Mutating a minibinder against FlgN

The target is the FlgN protein from Selenomonas.

Target sequence: MLMWREMKEVMRALSSCYAELVRVSEAKHKALAAMDLKAIERAVKEEERFAAEIERLETRRKAALRVMAEKEAGIRPTMKMRELLAQCPDRRIAGELAALHEELDRRMKEVERFGERNTLLAEGALAAVTANLNRIGGTAAGASYGAGGKESVTRERRFDFKA

Starting binder: MNKLLKRLEKRLEKWQDDNSDNFEDVVEEFKETLDDEEVDELIEELKEENPDSKDVRELVFMIWMLKERRGRRKKKLKENMGDFPWKD

A model of the two together, with the target as the first chain:
Amino acid sequence: MLMWREMKEVMRALSSCYAELVRVSEAKHKALAAMDLKAIERAVKEEERFAAEIERLETRRKAALRVMAEKEAGIRPTMKMRELLAQCPDRRIAGELAALHEELDRRMKEVERFGERNTLLAEGALAAVTANLNRIGGTAAGASYGAGGKESVTRERRFDFKA
Amino acid sequence: MNKLLKRLEKRLEKWQDDNSDNFEDVVEEFKETLDDEEVDELIEELKEENPDSKDVRELVFMIWMLKERRGRRKKKLKENMGDFPWKD
Repeated sequence: MLMWREMKEVMRALSSCYAELVRVSEAKHKALAAMDLKAIERAVKEEERFAAEIERLETRRKAALRVMAEKEAGIRPTMKMRELLAQCPDRRIAGELAALHEELDRRMKEVERFGERNTLLAEGALAAVTANLNRIGGTAAGASYGAGGKESVTRERRFDFKA
Repeated sequence: MNKLLKRLEKRLEKWQDDNSDNFEDVVEEFKETLDDEEVDELIEELKEENPDSKDVRELVFMIWMLKERRGRRKKKLKENMGDFPWKD
């Protein structure tokens, strides 16, 4: 019974972390849309923090499952959550774990959707910046005398590192 | 002007003179000559030199995005999600 309560605690903490990742992913989306690098950096640091916490919690979950498998003949250390819940002797705890399992699945899918959307937005922003910076290199007024008959683009402005 | 910024400036002048490569490819190639600390230093040098320049802000954005694209952070997040037993 002690490890079933540990499993419940870990699952609750995981769900909380994924809820925070959803919030951070939405903030990252807004920052990317505004090309606000400081806000993007803050969101990325928050993502890293919660990803590290999830890794620690997953280690705790695997450890709890291993102890359960050592003490209960019907439990394997590779068991999926659906199978594991069938082994829970307390119906109330089993119900709480089932609810947490469904909540986590929903939140993980939401984080994945935001991640995909944020990746597309980031690539689009990068492409737009690249196009703009390429025009600096290629914008010119003037004739050219290209060797071998090719025309060269004469640049009117240099990349300006100063105000 | 710091050493990293000066190196980048010379590379971009060559690119503008040659007009033979995509700007993003040139910046990515330059970035790969730097370790992670040097990339962060370059970003700070650019911000300090001309924080109000749109070109500088966009270049900083590009350098930062190229660093993050190849970073393990996206990979680590997916790895954590992929191993959960409830992800049937």

All structures and outcomes here are predicted by computation, and none has been checked by experiment.

The first mutant changes the binder's Q to M at position 16 and E to D at position 49. It is predicted to bind far worse than the starting design, our first baseline. Q16, in helix 1, lies against the target's R155 and shares a hydrogen bond with it, while E49, in helix 3, rests on the target's F161. The mutant cannot be placed reliably, so we cannot tell which mutation does the harm.

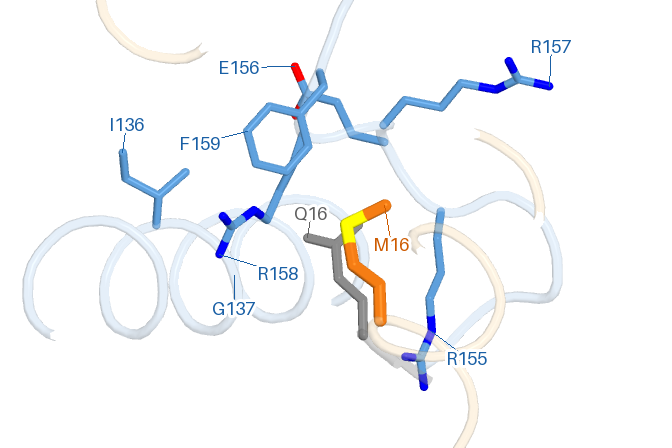
Q to M at position 16 near the target's R155, R157, R158 and F159, with the old side chain gray, the new one orange and target residues blue. Here and below, any dashes link polar atoms that lie close in one sampled model; only those that persist from model to model count as bonds in the text.

With V to I at position 60 and M to I at position 81, predicted association seems to hold. Position 60, in helix 4, only grazes the target's L37 either way. In the tail loop, I81 gives up the contact M81 makes with the target's Y18, which suggests that this contact is dispensable. The baseline stays.

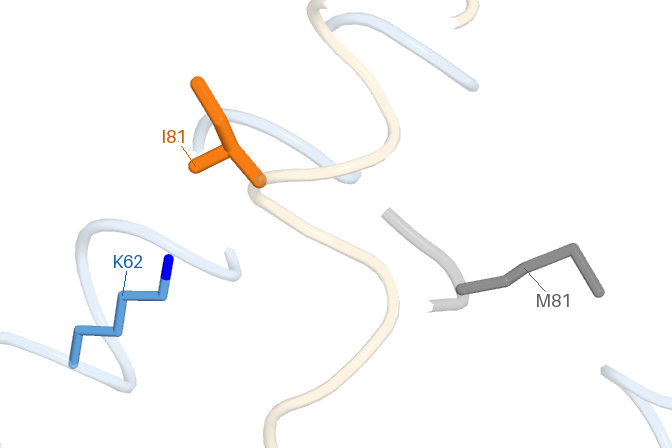
M to I at position 81 with the target's K62, the old binder superimposed on the new pose.

For M to R at position 62 with M to F at position 81, the prediction is much weaker binding, and neither is kept. M62, in helix 4, sits against the target's L126, V129, T130 and L133. No dependable structure emerges, but a bulky, charged arginine plausibly suits this largely nonpolar patch poorly. The phenylalanine in the tail may also contribute.

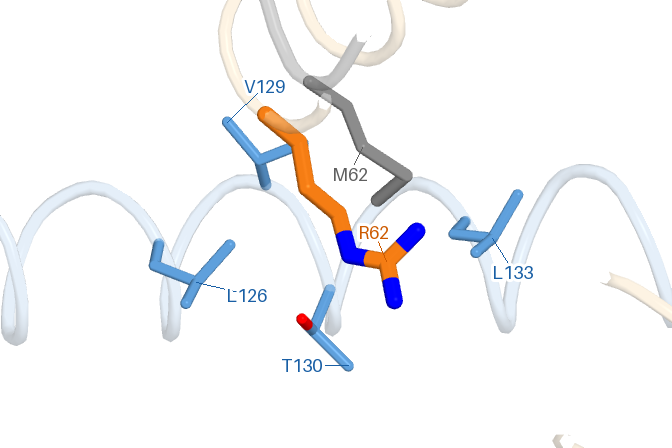
M to R at position 62 with the target's L126, V129, T130 and L133.

The binder with K to R at position 47 and M to A at position 62 is predicted to outbind the baseline. In helix 3, K47 hardly reaches the target's E41, whereas R47 forms a salt bridge with it. A62 keeps only slight contact with the methionine's patch, while the binder's W15 and F23 gain contacts there, on L133 and T130 respectively. A smaller residue may let its neighbors settle closer, though the credit cannot be divided. This mutant becomes the baseline.

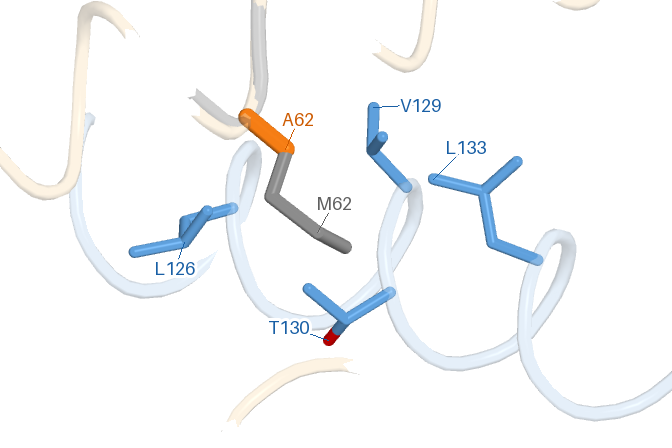
M to A at position 62 with the target's L126, V129, T130 and L133.

The mutant with D to E at position 55 and W to D at position 64 is expected to bind far less avidly than the baseline. Both sites are in helix 4. D55 touches the target's F159 and hydrogen-bonds to the backbone of its D160, and W64 covers the target's L37, I40, E41 and V44. The mutant's placement is uncertain, but aspartate at 64 would remove a broad nonpolar surface and set a negative charge beside E41. Both mutations are dropped.

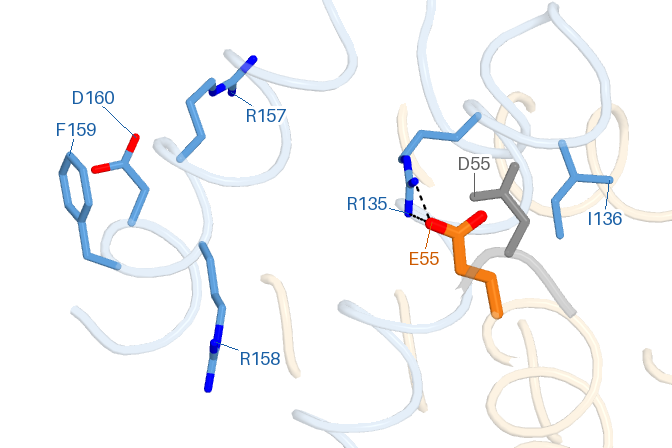
D to E at position 55 with the target's I136, R157, F159 and D160.

Taken together, N to H at position 22 and E to N at position 58 appear strongly to disfavor binding in the model, and are discarded. Loop position 22 just brushes the target's N134 with either residue. In helix 4, the shorter, neutral N58 still touches the target's V129 and L133 but loses the hydrogen bond to N132. The binder's Q16 also loses its bonds to the target backbone at R157 and F159.

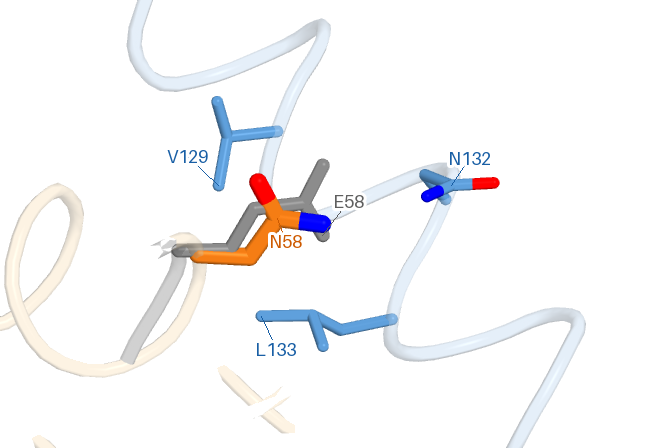
E to N at position 58 with the target's V129, N132 and L133.

The mutant with R to K at position 47 and D to K at position 83 is predicted to bind worse, so the baseline stands. Lysine preserves the salt bridge to the target's E41, and tail position 83 loses only faint contacts with the target's E58 and K62. These small changes do not explain the result, although the binder's F61 also slips off the target's L37 and I40.

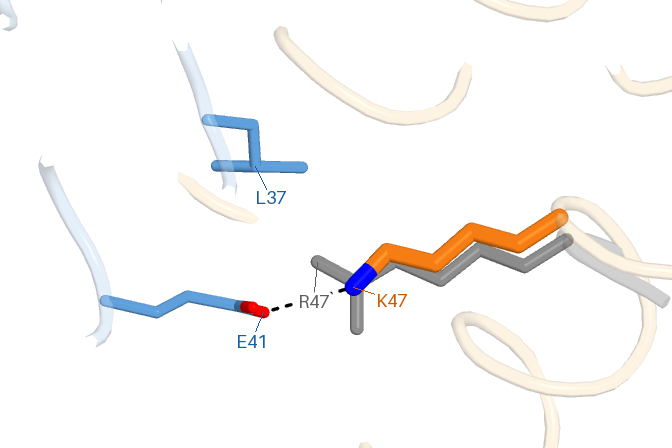
R to K at position 47 with the target's L37 and E41.

With E to K at position 13 and R to M at position 72, predicted association deteriorates sharply, and neither is retained. E13, in helix 1, lies at the fringe of the target's R158, and lysine makes no lasting contact. In helix 4, M72 trades a salt bridge with the target's E123 for contact with T119. Both mutations remove a charge complementary to the nearby target surface, which may account for the loss.

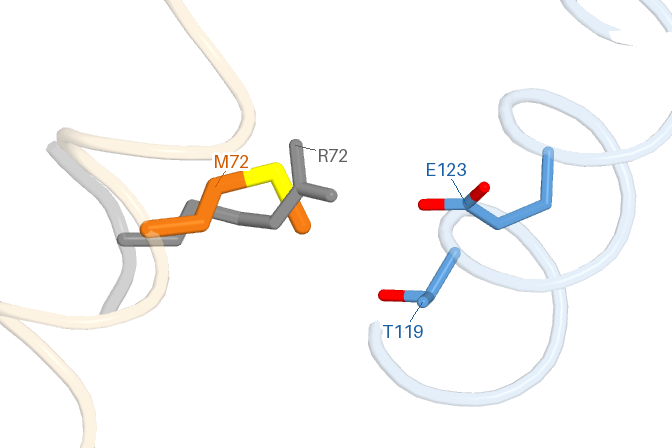
R to M at position 72 with the target's T119 and E123.

For E to D at position 68 with G to K at position 71, both in helix 4, the prediction is stronger binding. Position 68 skims the target's V44 before and after. G71 has no side chain to offer, but K71 reaches the target's E48 and forms a salt bridge. Lysine also favors a helix more than glycine does, and the shorter D68 may keep its charge farther from E48. The pair enters the baseline together.

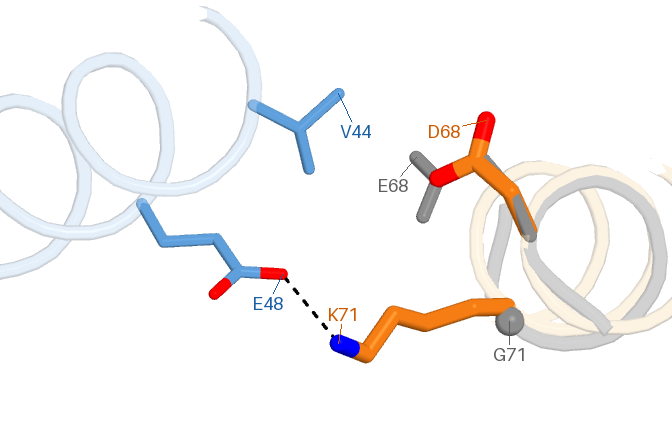
E to D at position 68 and G to K at position 71 with the target's V44 and E48.

The binder with L to Q at position 12 and E to D at position 58 is predicted to underperform the baseline, and is set aside. In helix 1, the polar Q12 touches the target's F159 where leucine touches F161. D58 keeps the negative charge yet, like asparagine earlier, loses the hydrogen bond to the target's N132. Glutamate's length therefore seems useful, although each shorter residue comes with a second mutation.

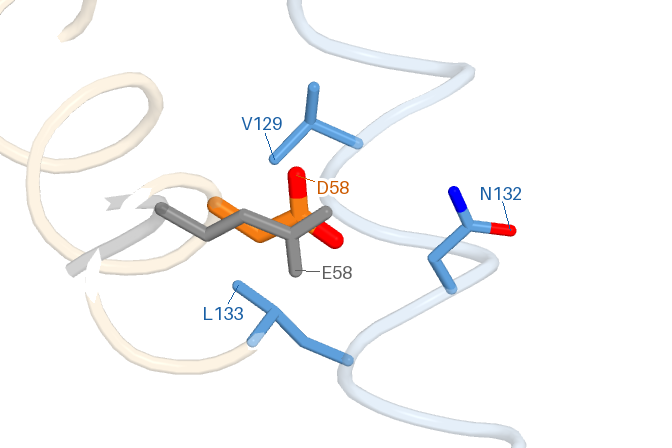
E to D at position 58 with the target's V129, N132 and L133.

The mutant with L to I at position 46 and R to L at position 69 is predicted to bind less avidly, and the baseline is unchanged. I46, in helix 3, meets the target's F161 more fully than leucine does. In helix 4, however, L69 can only lean against the target's E123, where arginine forms a salt bridge. Losing that charge pair may outweigh the added nonpolar contact.

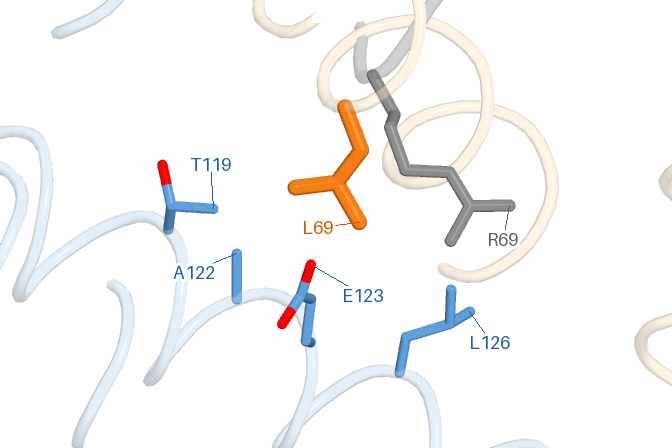
R to L at position 69 with the target's T119, A122, E123 and L126.

As a pair, D to G at position 68 and K to L at position 78 appear to disfavor predicted binding heavily, and are not kept. These helix 4 residues do little at the interface: D68 grazes the target's V44, and K78 has no stable partner. The contacts do not explain why the mutant has no reliable placement, though glycine might loosen the helix.

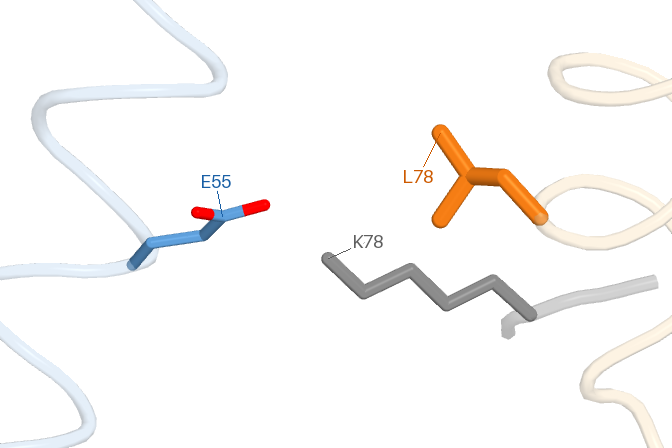
K to L at position 78 with the target's E55, the mutant superimposed on the earlier design's pose.

The mutant with D to E at both positions 52 and 83 is predicted to bind about equally well. Position 52 loses a faint contact with the target's A163, and position 83 gains one with the target's K62. Both are peripheral loop sites that keep their charge, so an extra methylene plausibly matters little. The baseline stays.

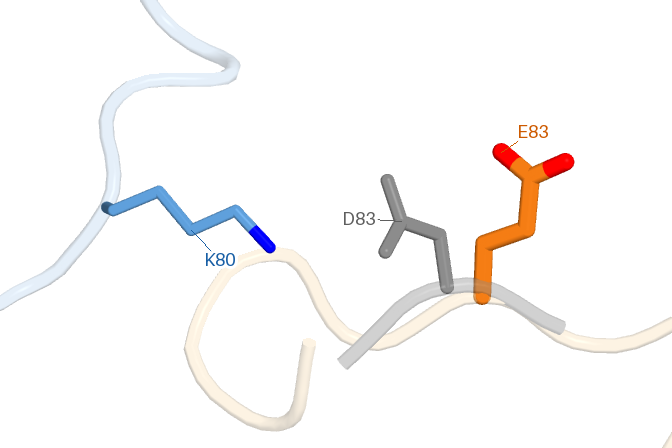
D to E at position 83 with the target's K80.

With N to S at position 22 and F to I at position 23, predicted association seems to improve. S22 retains only a light touch on the target's N134. In helix 2, I23 preserves phenylalanine's contacts with the target's T130 and L133 and the backbone hydrogen bond to N134, and now also nestles against N134. The binder's W15 shifts from N134 to L133. A compact branched residue may fit better here, although serine could share the credit. Both mutations join the baseline.

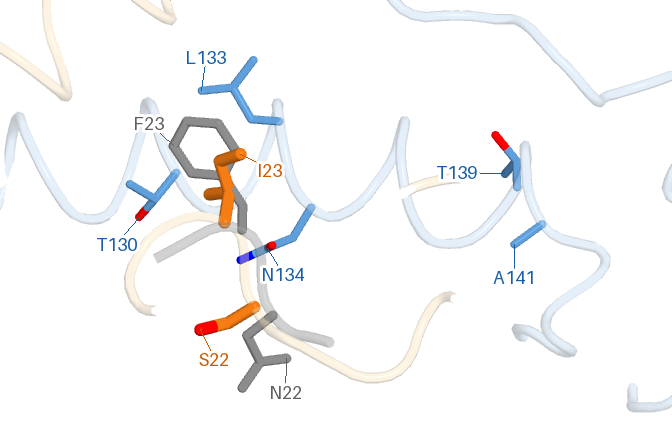
F to I at position 23 and N to S at position 22 with the target's T130, L133 and N134.

For L to Y at position 46 with R to N at position 69, the prediction is far weaker binding, and both are dropped. The mutant yields no trustworthy complex. Asparagine, like leucine earlier, cannot replace R69's salt bridge to the target's E123. Tyrosine may also be too large for a site where leucine just reaches the target's F161.

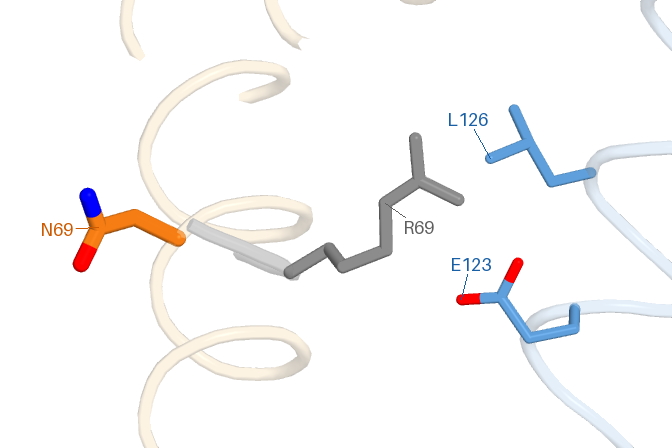
R to N at position 69 with the target's E123 and L126, the mutant superimposed on the earlier design's pose.

The binder with M to L at position 65 and K to L at position 87 is predicted to match the baseline, which stays. In helix 4, L65 remains on the target's L126 and exchanges A122 for A125. In the tail, K87 hardly meets the target, whereas L87 lies against its H101 and M108. The binder's W86 leaves M108, however, so the tail may be rearranging without a net gain.

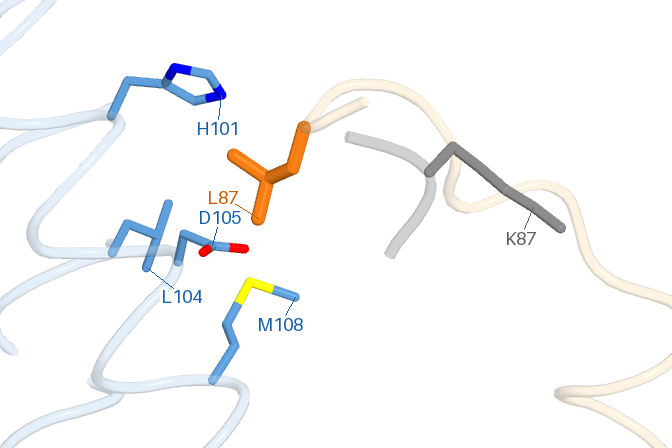
K to L at position 87 with the target's H101, L104 and M108, the old binder superimposed on the new pose.

The mutant with W to F at position 64 and W to L at position 86 is expected to bind about as well as the baseline, and is not adopted. F64 loses the target's I40 but still covers L37, E41 and V44, so a smaller aromatic ring seems sufficient. L86 keeps the target's M108 and adds M11, R61 and L104. Once again, more tail contacts bring no predicted advantage.

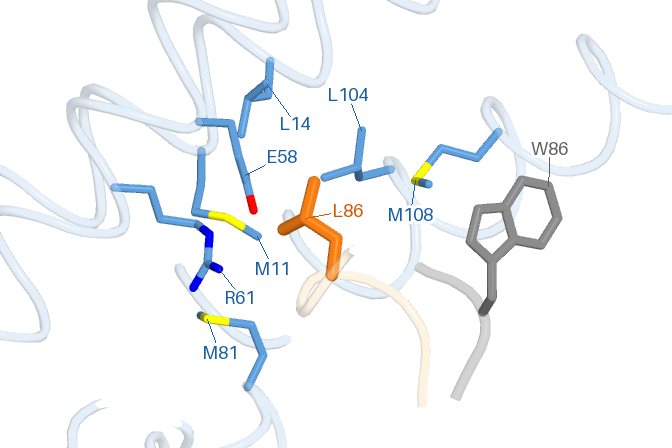
W to L at position 86 with the target's M11, R61, L104 and M108, the old binder superimposed on the new pose.

Together, D to R at position 17 and V to Y at position 60 appear to disfavor binding in the model, and neither is kept. D17, in helix 1, forms a salt bridge with the target's R158, while R17 bears the same charge as R158 and finds no partner. Y60 makes fuller contact with the target's L37 than valine does, but this apparently fails to compensate, and its bulk may carry a cost of its own.

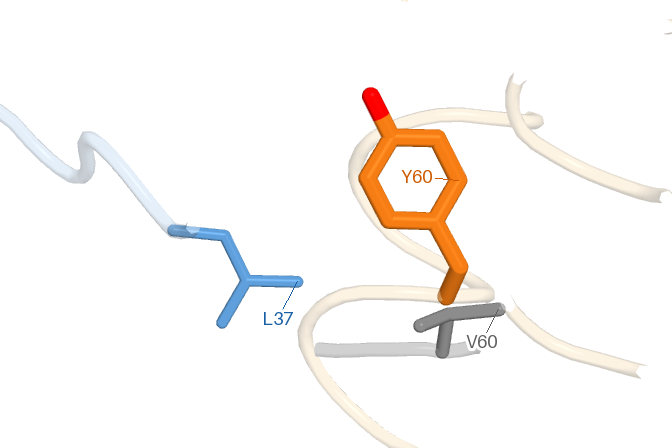
V to Y at position 60 with the target's L37.

The best design is therefore the last baseline, predicted to bind far better than the start. It carries N to S at position 22, F to I at 23, K to R at 47, M to A at 62, E to D at 68 and G to K at 71.

Final binder: MNKLLKRLEKRLEKWQDDNSDSIEDVVEEFKETLDDEEVDELIEELREENPDSKDVRELVFAIWMLKDRRKRRKKKLKENMGDFPWKD

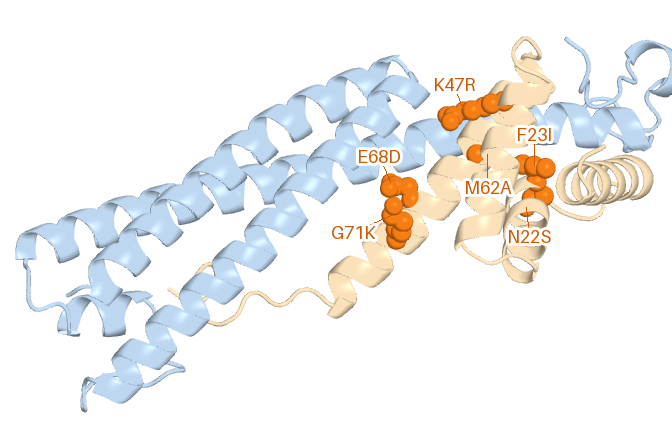
The final complex, with the target pale blue, the binder pale orange and side chains that differ from the start as orange spheres.

The predictions favor a nonpolar face on binder helix 4, with F61 and an aromatic residue at 64 covering the target surface around L37, and methionine or leucine at 65 against L126. Along the target's L126 to N134, compact residues do well, namely alanine at binder position 62 and isoleucine at 23. The binder's L12, V56 and L59 hold the target's F159 and F161.

Around this core, the predictions favor complementary charges: the binder's R47, R69 and K71 facing the target's E41, E123 and E48, and its D17 and D55 facing R158 and R157. They also favor glutamate at binder position 58 to reach the target's N132, and glutamine at 16 to bond with the target backbone.

Because the mutations all come in pairs, what to avoid is an inference: charged residues at binder positions 62 and 64, a shorter side chain at 58, glycine at 68, and loss of the complementary charges at 17, 69 and 72. Extra nonpolar contacts in the tail earn no predicted gain.